Mutating a minibinder against Providencia TonB

The target is the energy transducer TonB from Providencia.

Target sequence: MGQPKNGMSNLADTQQINAYREKLRQEVERHKRYPRRAKSMKKQGVAQVQFRLTETGEITSARIVSSSGSELLDNAALAAVEKSQSVGKPPSGFAHIVTFKIEFK

Starting minibinder: NKLKEEIEKEENRLFKRLNYIVEKAKRTGNYKKYKKEFRKIDKELDDYFDEFDKKPESDDLARRRMKKFAKRMTKKLDELEKAIKKSKKQ

This is the structural model for those sequences.
Amino acid sequence: MGQPKNGMSNLADTQQINAYREKLRQEVERHKRYPRRAKSMKKQGVAQVQFRLTETGEITSARIVSSSGSELLDNAALAAVEKSQSVGKPPSGFAHIVTFKIEFK
Amino acid sequence: NKLKEEIEKEENRLFKRLNYIVEKAKRTGNYKKYKKEFRKIDKELDDYFDEFDKKPESDDLARRRMKKFAKRMTKKLDELEKAIKKSKKQ
């Protein structure tokens, strides 16, 4: 009982994973707020936030795994992830531990 | 727009004042002790100016409310700095 053809199946799986990742990124970005004190001090940088996804797509266990160099920006990145709501059930094969780069420029 | 420039000046003044106090606390070993209070003031300032950006009021009302807010926050910051100076030996 055949699996789908290799090229079409792999492309469709990759497209589902990429689409979900983009929805998840958009949800996190929707909650990203550049802290006003950081803007006033002209702080910029990239924080990497790692978090877990439940089977229903709920975000848990968010933590900084690479600092932006600013506690203000790190806390803002954490807050953006923690405020993010599920964007739906993750597709089959999507990682349950996710790391996002959250940039402030 | 003159009002917007006035608000931005007060915003910058208040955040620079807070930053000065935070950096002083770090240099004197008091940052961890006052970290929650710094975050509370930071959030109060952030929320106020975010709300202003979304729904600006009339010039007169907005100016009066902002000056009252700035006066209240300046008092909080002065009291906080005074408390930290008192704590520098510990």
């Amino acid at each position: 009982m055949g699996q789908p053809k290799n090229g079409m199946s792999n492309l469709a799986d990759t497209q589902q994973i990429n689409a979900y990742r983009e929805k998840l990124r958009q949800e996190v970005e929707r909650h990203k707020r550049y802290p006003r004190r950081a803007k006033s001090m002209k702080k910029q940088g990239v924080a990497q936030v790692q978090f877990r996804l439940t089977e229903t797509g709920e975000i848990t266990s968010a933590r900084i795994v690479s600092s932006s160099g600013s506690e203000l920006l790190d806390n803002a990145a954490l807050a953006a992830v923690e405020k993010s709501q599920s964007v739906g059930k993750p597709p089959s094969g999507f990682a349950h531990i996710v790391t996002f780069k959250i940039e402030f420029k | 727009n003159k009002l917007k420039e006035e608000i931005e000046k007060e915003e910058n003044r208040l955040f620079k004042r807070l930053n000065y106090i935070v950096e002083k606390a770090k240099r004197t070993g008091n940052y961890k002790k006052y970290k929650k209070e710094f975050r509370k003031i930071d959030k109060e300032l952030d929320d106020y100016f975010d709300e202003f950006d979304k729904k600006p009021e009339s010039d007169d009302l907005a100016r009066r409310r902002m000056k009252k807010f700035a006066k209240r926050m300046t008092k909080k910051l002065d009291e906080l700095e005074k408390a930290i100076k008192k704590s520098k030996k510990q």

Every structure and effect here comes from a prediction model and its assessment of the interface; nothing is measured.

The first mutant combines R39Y, L45F and D46N in helix 2 of the binder, and is a poorer predicted binder than the starting design. Originally, binder D46 lies against target R36 and hydrogen bonds to its backbone, R39 only grazes target E71 and N75, and L45 has no consistent contact. The mutant cannot be placed reliably on the target, so its contacts cannot tell us which mutation is responsible. The starting design remains the parent, the best design so far, from which the next mutant is made.

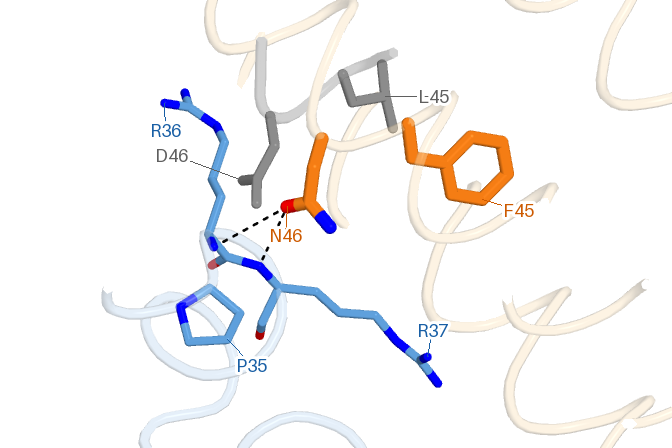
D46N and L45F are shown with target P35, R36 and R37, with old side chains in gray, new ones in orange and target residues in blue. These views use one predicted model apiece and draw its polar contacts as dashes; the text goes by what most predictions agree on, which may be fewer bonds.

F15E in helix 1, together with K35T and F49Q in helix 2, is predicted to be deleterious. In the parent, both phenylalanines rest against target R36, F15 also covers target R37, and K35 forms a salt bridge with target E71. No dependable binding mode emerges for the mutant. A glutamate near two arginines may look attractive, but arginine also has a hydrocarbon stem and a flat head that pack well against nonpolar groups. Losing that packing, the salt bridge or both could explain the result.

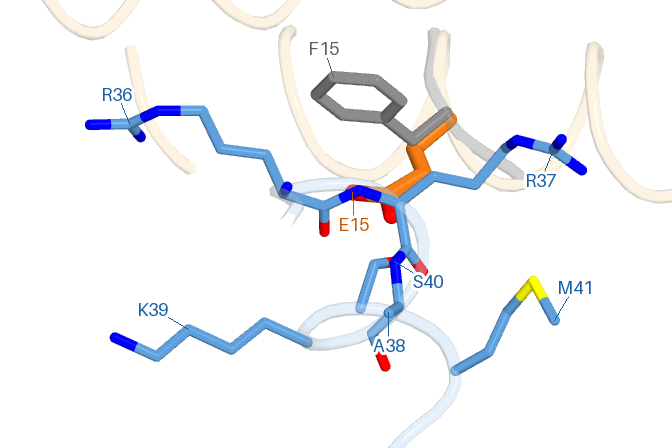
F15E is shown with the mutant overlaid on the parent's pose, beside target R36, R37, A38, K39, S40 and M41.

With F15M alone, predicted binding is improved. The methionine keeps the contacts that phenylalanine makes with target R36 and R37, and also reaches S40 on the same target helix. A flexible nonpolar chain probably follows this surface more closely than a rigid ring does. F15M is carried forward.

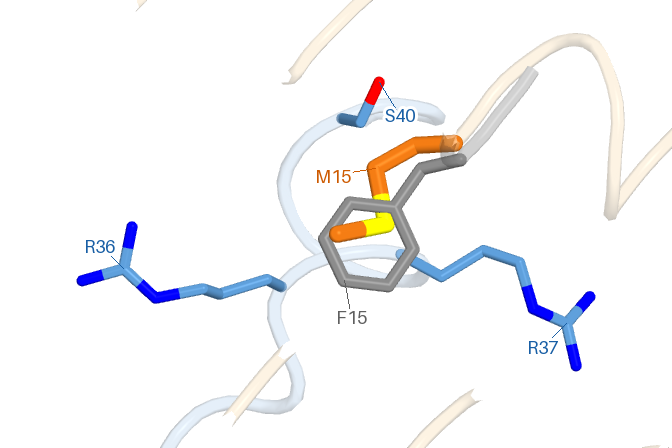
F15M is shown with target R36, R37 and S40.

K43M, in helix 2, is predicted to be strongly deleterious. The lysine has no stable partner on the target, yet replacing it leaves the complex without a well-defined arrangement. The contacts do not explain this, and the parent keeps K43.

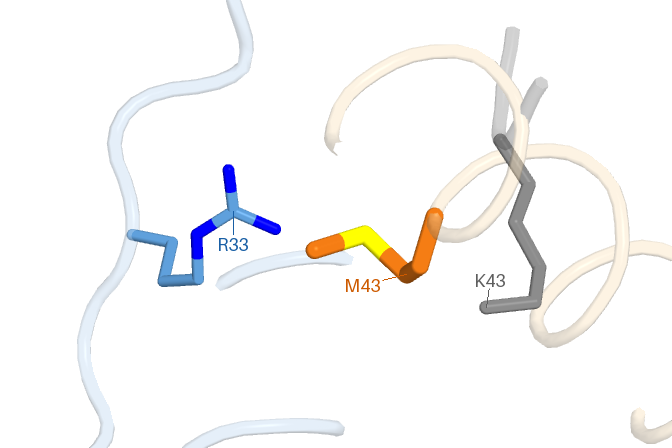
K43M is shown with target R33.

L45F, now on its own, gives a better predicted binder. The leucine makes no regular contact and the phenylalanine only brushes target R36, while binder E11 stops packing against that arginine. So little direct contact hardly accounts for the gain, although the larger side chain might help seat helix 2 within the binder. L45F joins F15M in the parent.

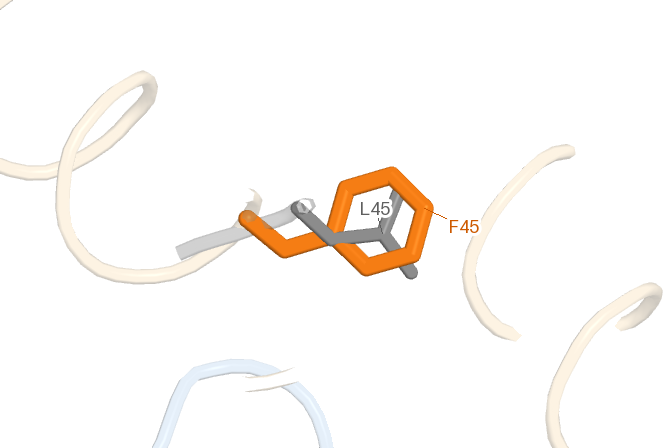
L45F is shown in the binder, with no target residue near enough to draw.

Adding R39Y to this parent reduces predicted binding. The arginine in helix 2 skims target N75, and the tyrosine skims target A79 instead. One marginal contact replaces another, so the ring apparently finds too little to rest on in this setting. The mutation is not kept.

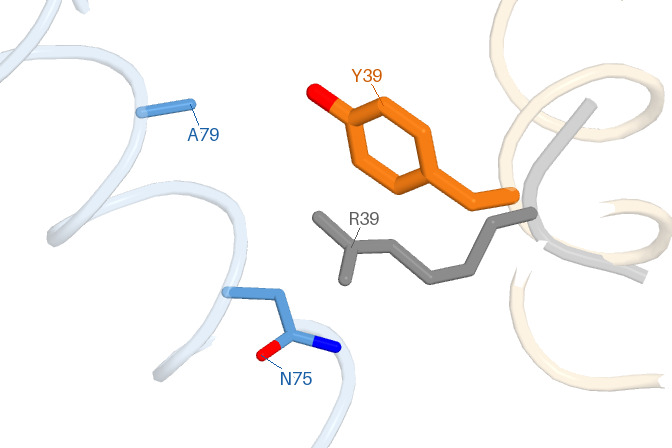
R39Y is shown with target N75 and A79.

N19A, in helix 1, makes a much poorer predicted binder. The asparagine hydrogen bonds to target R37 and fits against both R37 and M41, whereas alanine scarcely reaches either. The likely cost is the loss of an amide that both fills the space and holds the arginine in place. N19 stays.

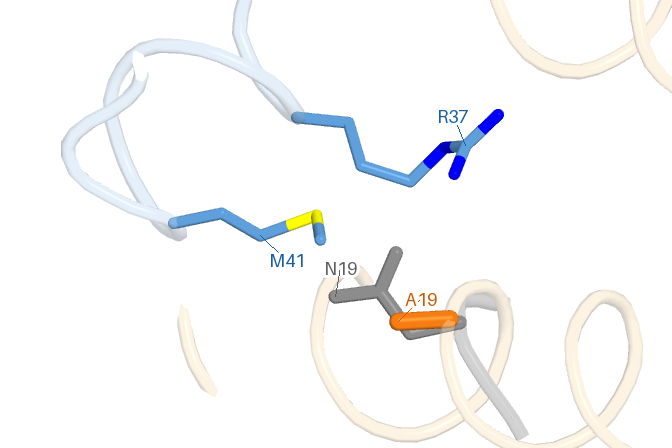
N19A is shown with target R37 and M41.

Predicted binding is sharply reduced by F49W. The parent's phenylalanine, in helix 2, lies against target R36, and with tryptophan there the binder has no convincing placement. Both residues are aromatic, so the bulk or shape of the indole may be the problem. The parent retains F49.

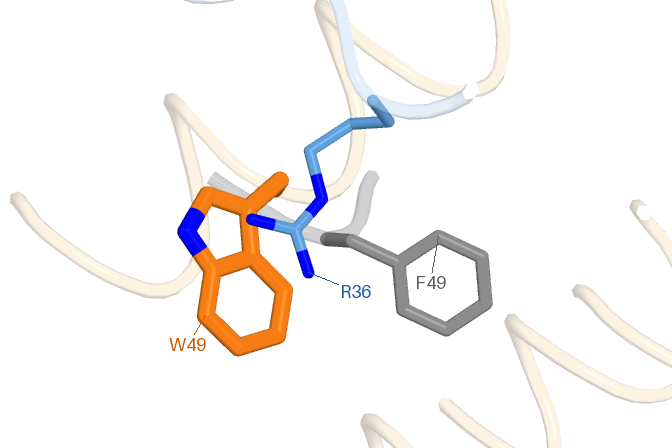
F49W is shown with target R36.

The next mutant brings together R39Y, K43M and D46N along one face of helix 2, and the combination is predicted to be beneficial. Y39 now sits on target A76 and A79, small side chains that leave room for a ring. M43 lies across target R33 and P35, where the lysine has no lasting contact. N46 keeps the aspartate's contacts with target R36, and adds packing against P35 and a hydrogen bond to the backbone of Y34. Unlike aspartate, an amide can both donate and accept hydrogen bonds, which suits an exposed stretch of backbone.

The surrounding interface shifts too. Binder K26 gains a salt bridge to target E71, and binder K35 settles against target N75, hydrogen bonding to it through its own backbone. In exchange, M15 loses target S40, N19 loses target M41, and Y31 no longer hydrogen bonds to target E71. R39Y and K43M are each predicted to be deleterious as single mutations, so the changes seem to depend on one another, perhaps by reseating the helix. D46N has not been isolated and cannot take the credit alone. All three enter the parent.

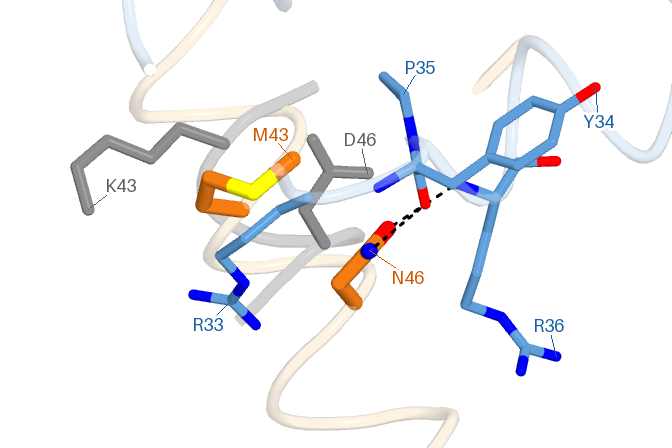
D46N and K43M are shown with target R33, Y34, P35 and R36.

M43F, N46D and D47T together greatly reduce predicted binding. F43 still touches target R33 but loses P35. D46 gains a salt bridge to target R33, while giving up P35 and the hydrogen bond to the Y34 backbone. T47 hardly reaches target R33, with which D47 forms a salt bridge. Further along, binder Y39 slips from target A76 toward N75, binder K35 lets go of N75, and binder Y31 regains its hydrogen bond to target E71. This looks like a partial reversal of the preceding rearrangement, though the blame cannot be divided among the mutations. None is kept.

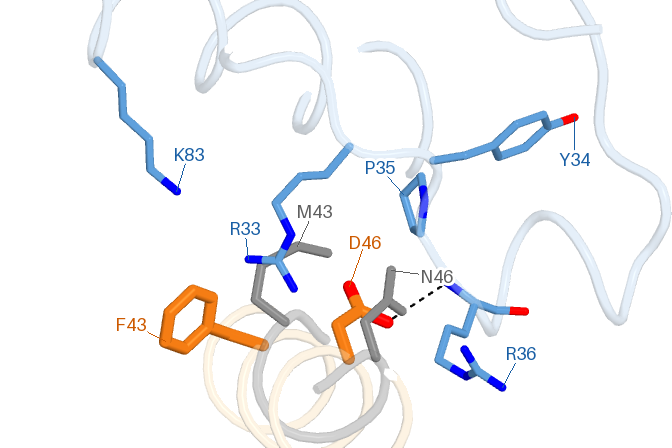
N46D and M43F are shown with target R33, Y34, P35, R36 and K83.

D42W, in helix 2, is predicted to be highly deleterious. The aspartate nestles against target P35 and R37 and pairs with the charge on R37. The mutant yields no trustworthy complex, plausibly because tryptophan removes the salt bridge and forces a large ring into a closely packed spot. D42 stays.

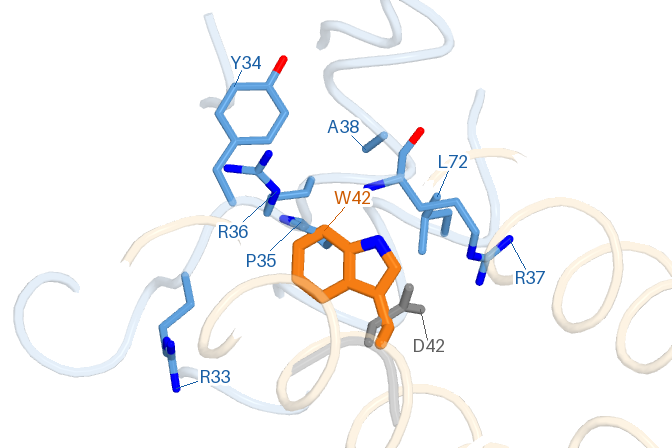
D42W is shown overlaid on the parent's pose, with target R33 through A38 and L72.

The reversion M15F produces a far poorer predicted binder. Methionine rests on target R36 and R37, and with phenylalanine restored the binder's position becomes uncertain. The starting design does accommodate this ring, but both direct comparisons favor methionine, consistent with a benefit from flexibility here. The parent keeps M15.

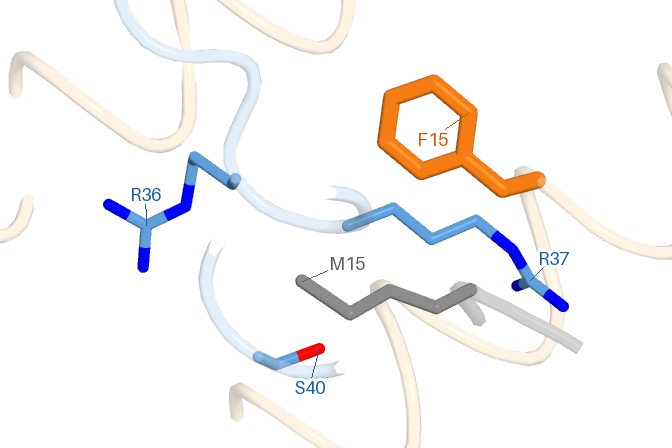
M15F is shown with target R36, R37 and S40.

With M43F by itself, predicted binding is greatly reduced. The parent's methionine spans target R33 and P35, while the mutant has no reliable fit to the target. Phenylalanine is therefore unfavorable even with N46 and D47 intact, which suggests that the site needs a particular shape as well as a nonpolar surface. M43 is retained.

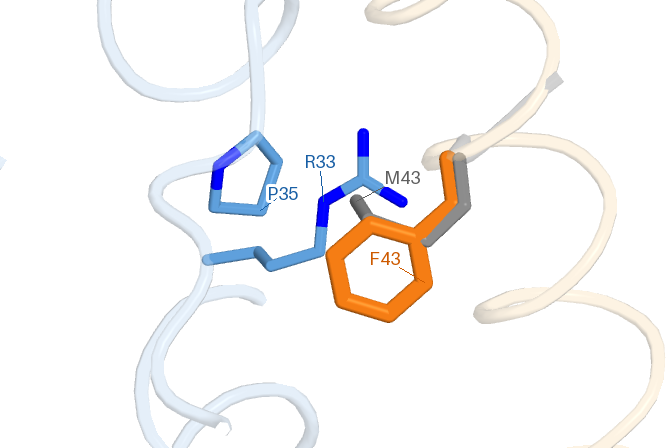
M43F is shown overlaid on the parent's pose, with target R33 and P35.

D53Y, toward the end of helix 2, is predicted to be strongly deleterious. Neither residue holds a consistent target contact in this comparison, although D53 forms a salt bridge with target R36 in the starting design. Elsewhere, binder Y31 gains a hydrogen bond to target N75 as K35 loses its own, and binder D42 stops packing against target R37. Removing a negative charge near an arginine-rich patch may matter, but the local contacts offer no clear explanation. The mutation is dropped.

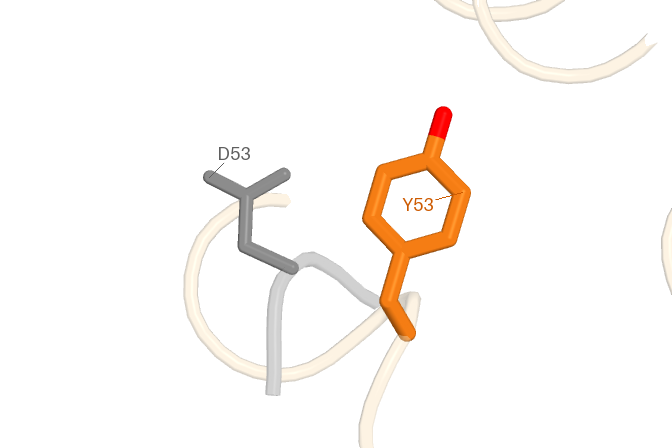
D53Y is shown with the parent overlaid on the mutant's pose, with no target residue near enough to draw.

R65K, in helix 3, improves predicted binding. Neither side chain engages the target in a sustained way, and the charge is the same, so the contacts leave this result unexplained. An indirect effect on the binder's fold is possible. K65 is carried forward.

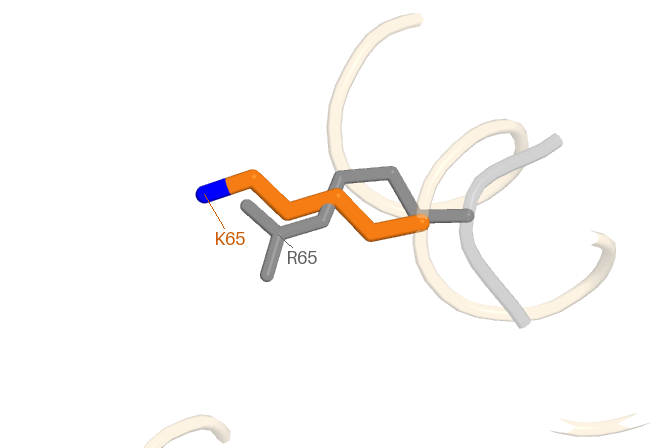
R65K is shown in the binder, with no target residue within drawing range.

Combining E8D and M15F in helix 1 with L80V in helix 3 gives a much poorer predicted binder. Of the original residues, only M15 has steady target contacts, with R36 and R37, and the mutant cannot be positioned with confidence. M15F is the natural suspect given its effect alone, but aspartate and valine also favor helices less than the residues they replace. The parent is unchanged.

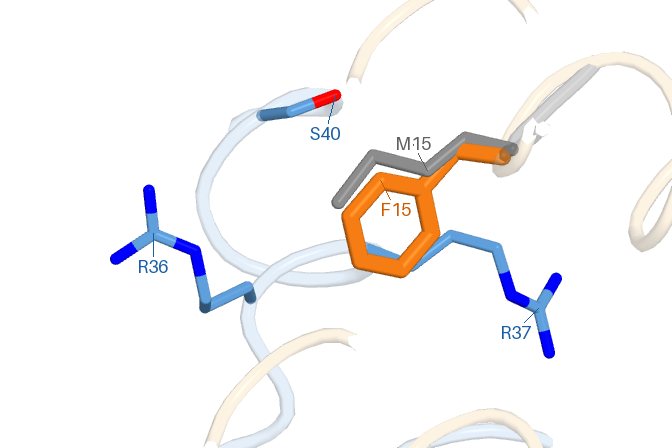
M15F is shown overlaid on the parent's pose, with target R36, R37 and S40.

The best design overall is thus the R65K mutant, which also carries F15M, R39Y, K43M, L45F and D46N. It is a far better predicted binder than the starting design, and its interface is modelled with confidence.

Final sequence: NKLKEEIEKEENRLMKRLNYIVEKAKRTGNYKKYKKEFYKIDMEFNDYFDEFDKKPESDDLARRKMKKFAKRMTKKLDELEKAIKKSKKQ

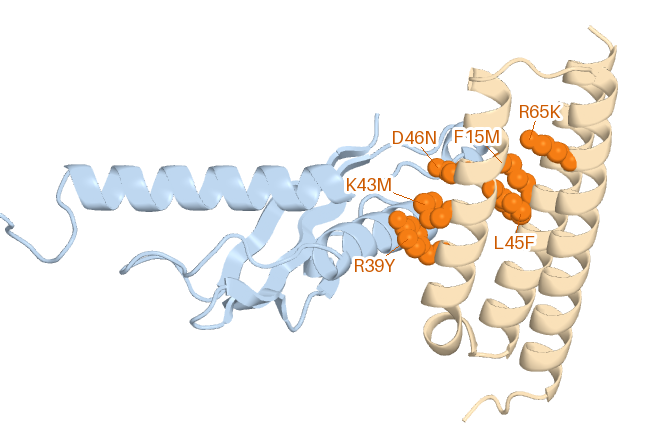
The whole final complex is shown with the target in pale blue, the binder in pale orange and the side chains that differ from the start as orange spheres.

For this target, the predictions favor a binder that surrounds R33, R36 and R37 with both acidic and nonpolar side chains. In the final model, binder D47 pairs with target R33, D42 with R37, and E11, D50 and D53 with R36. Binder M15, L18 and F49 supply packing against R36 and R37, and N19 hydrogen bonds to R37. Position 15 does best with flexible methionine, 19 with an amide over alanine, and 49 with phenylalanine over tryptophan.

They also favor a matched set along helix 2: tyrosine at 39 over target A76 and A79, methionine at 43 against target R33 and P35, and asparagine at 46 bonding to the backbone of target Y34 and R36. These are best transferred together. Binder K26 and K36 complement target E71 and E82, although neither lysine is tested by mutation, and F45 and K65 are preferred for reasons the contacts do not reveal. The changes to avoid, as far as the predictions go, are phenylalanine at 15 or 43, tryptophan at 49, trimming N19 to alanine, and trading the aspartates at 42 or 53 for large aromatic residues.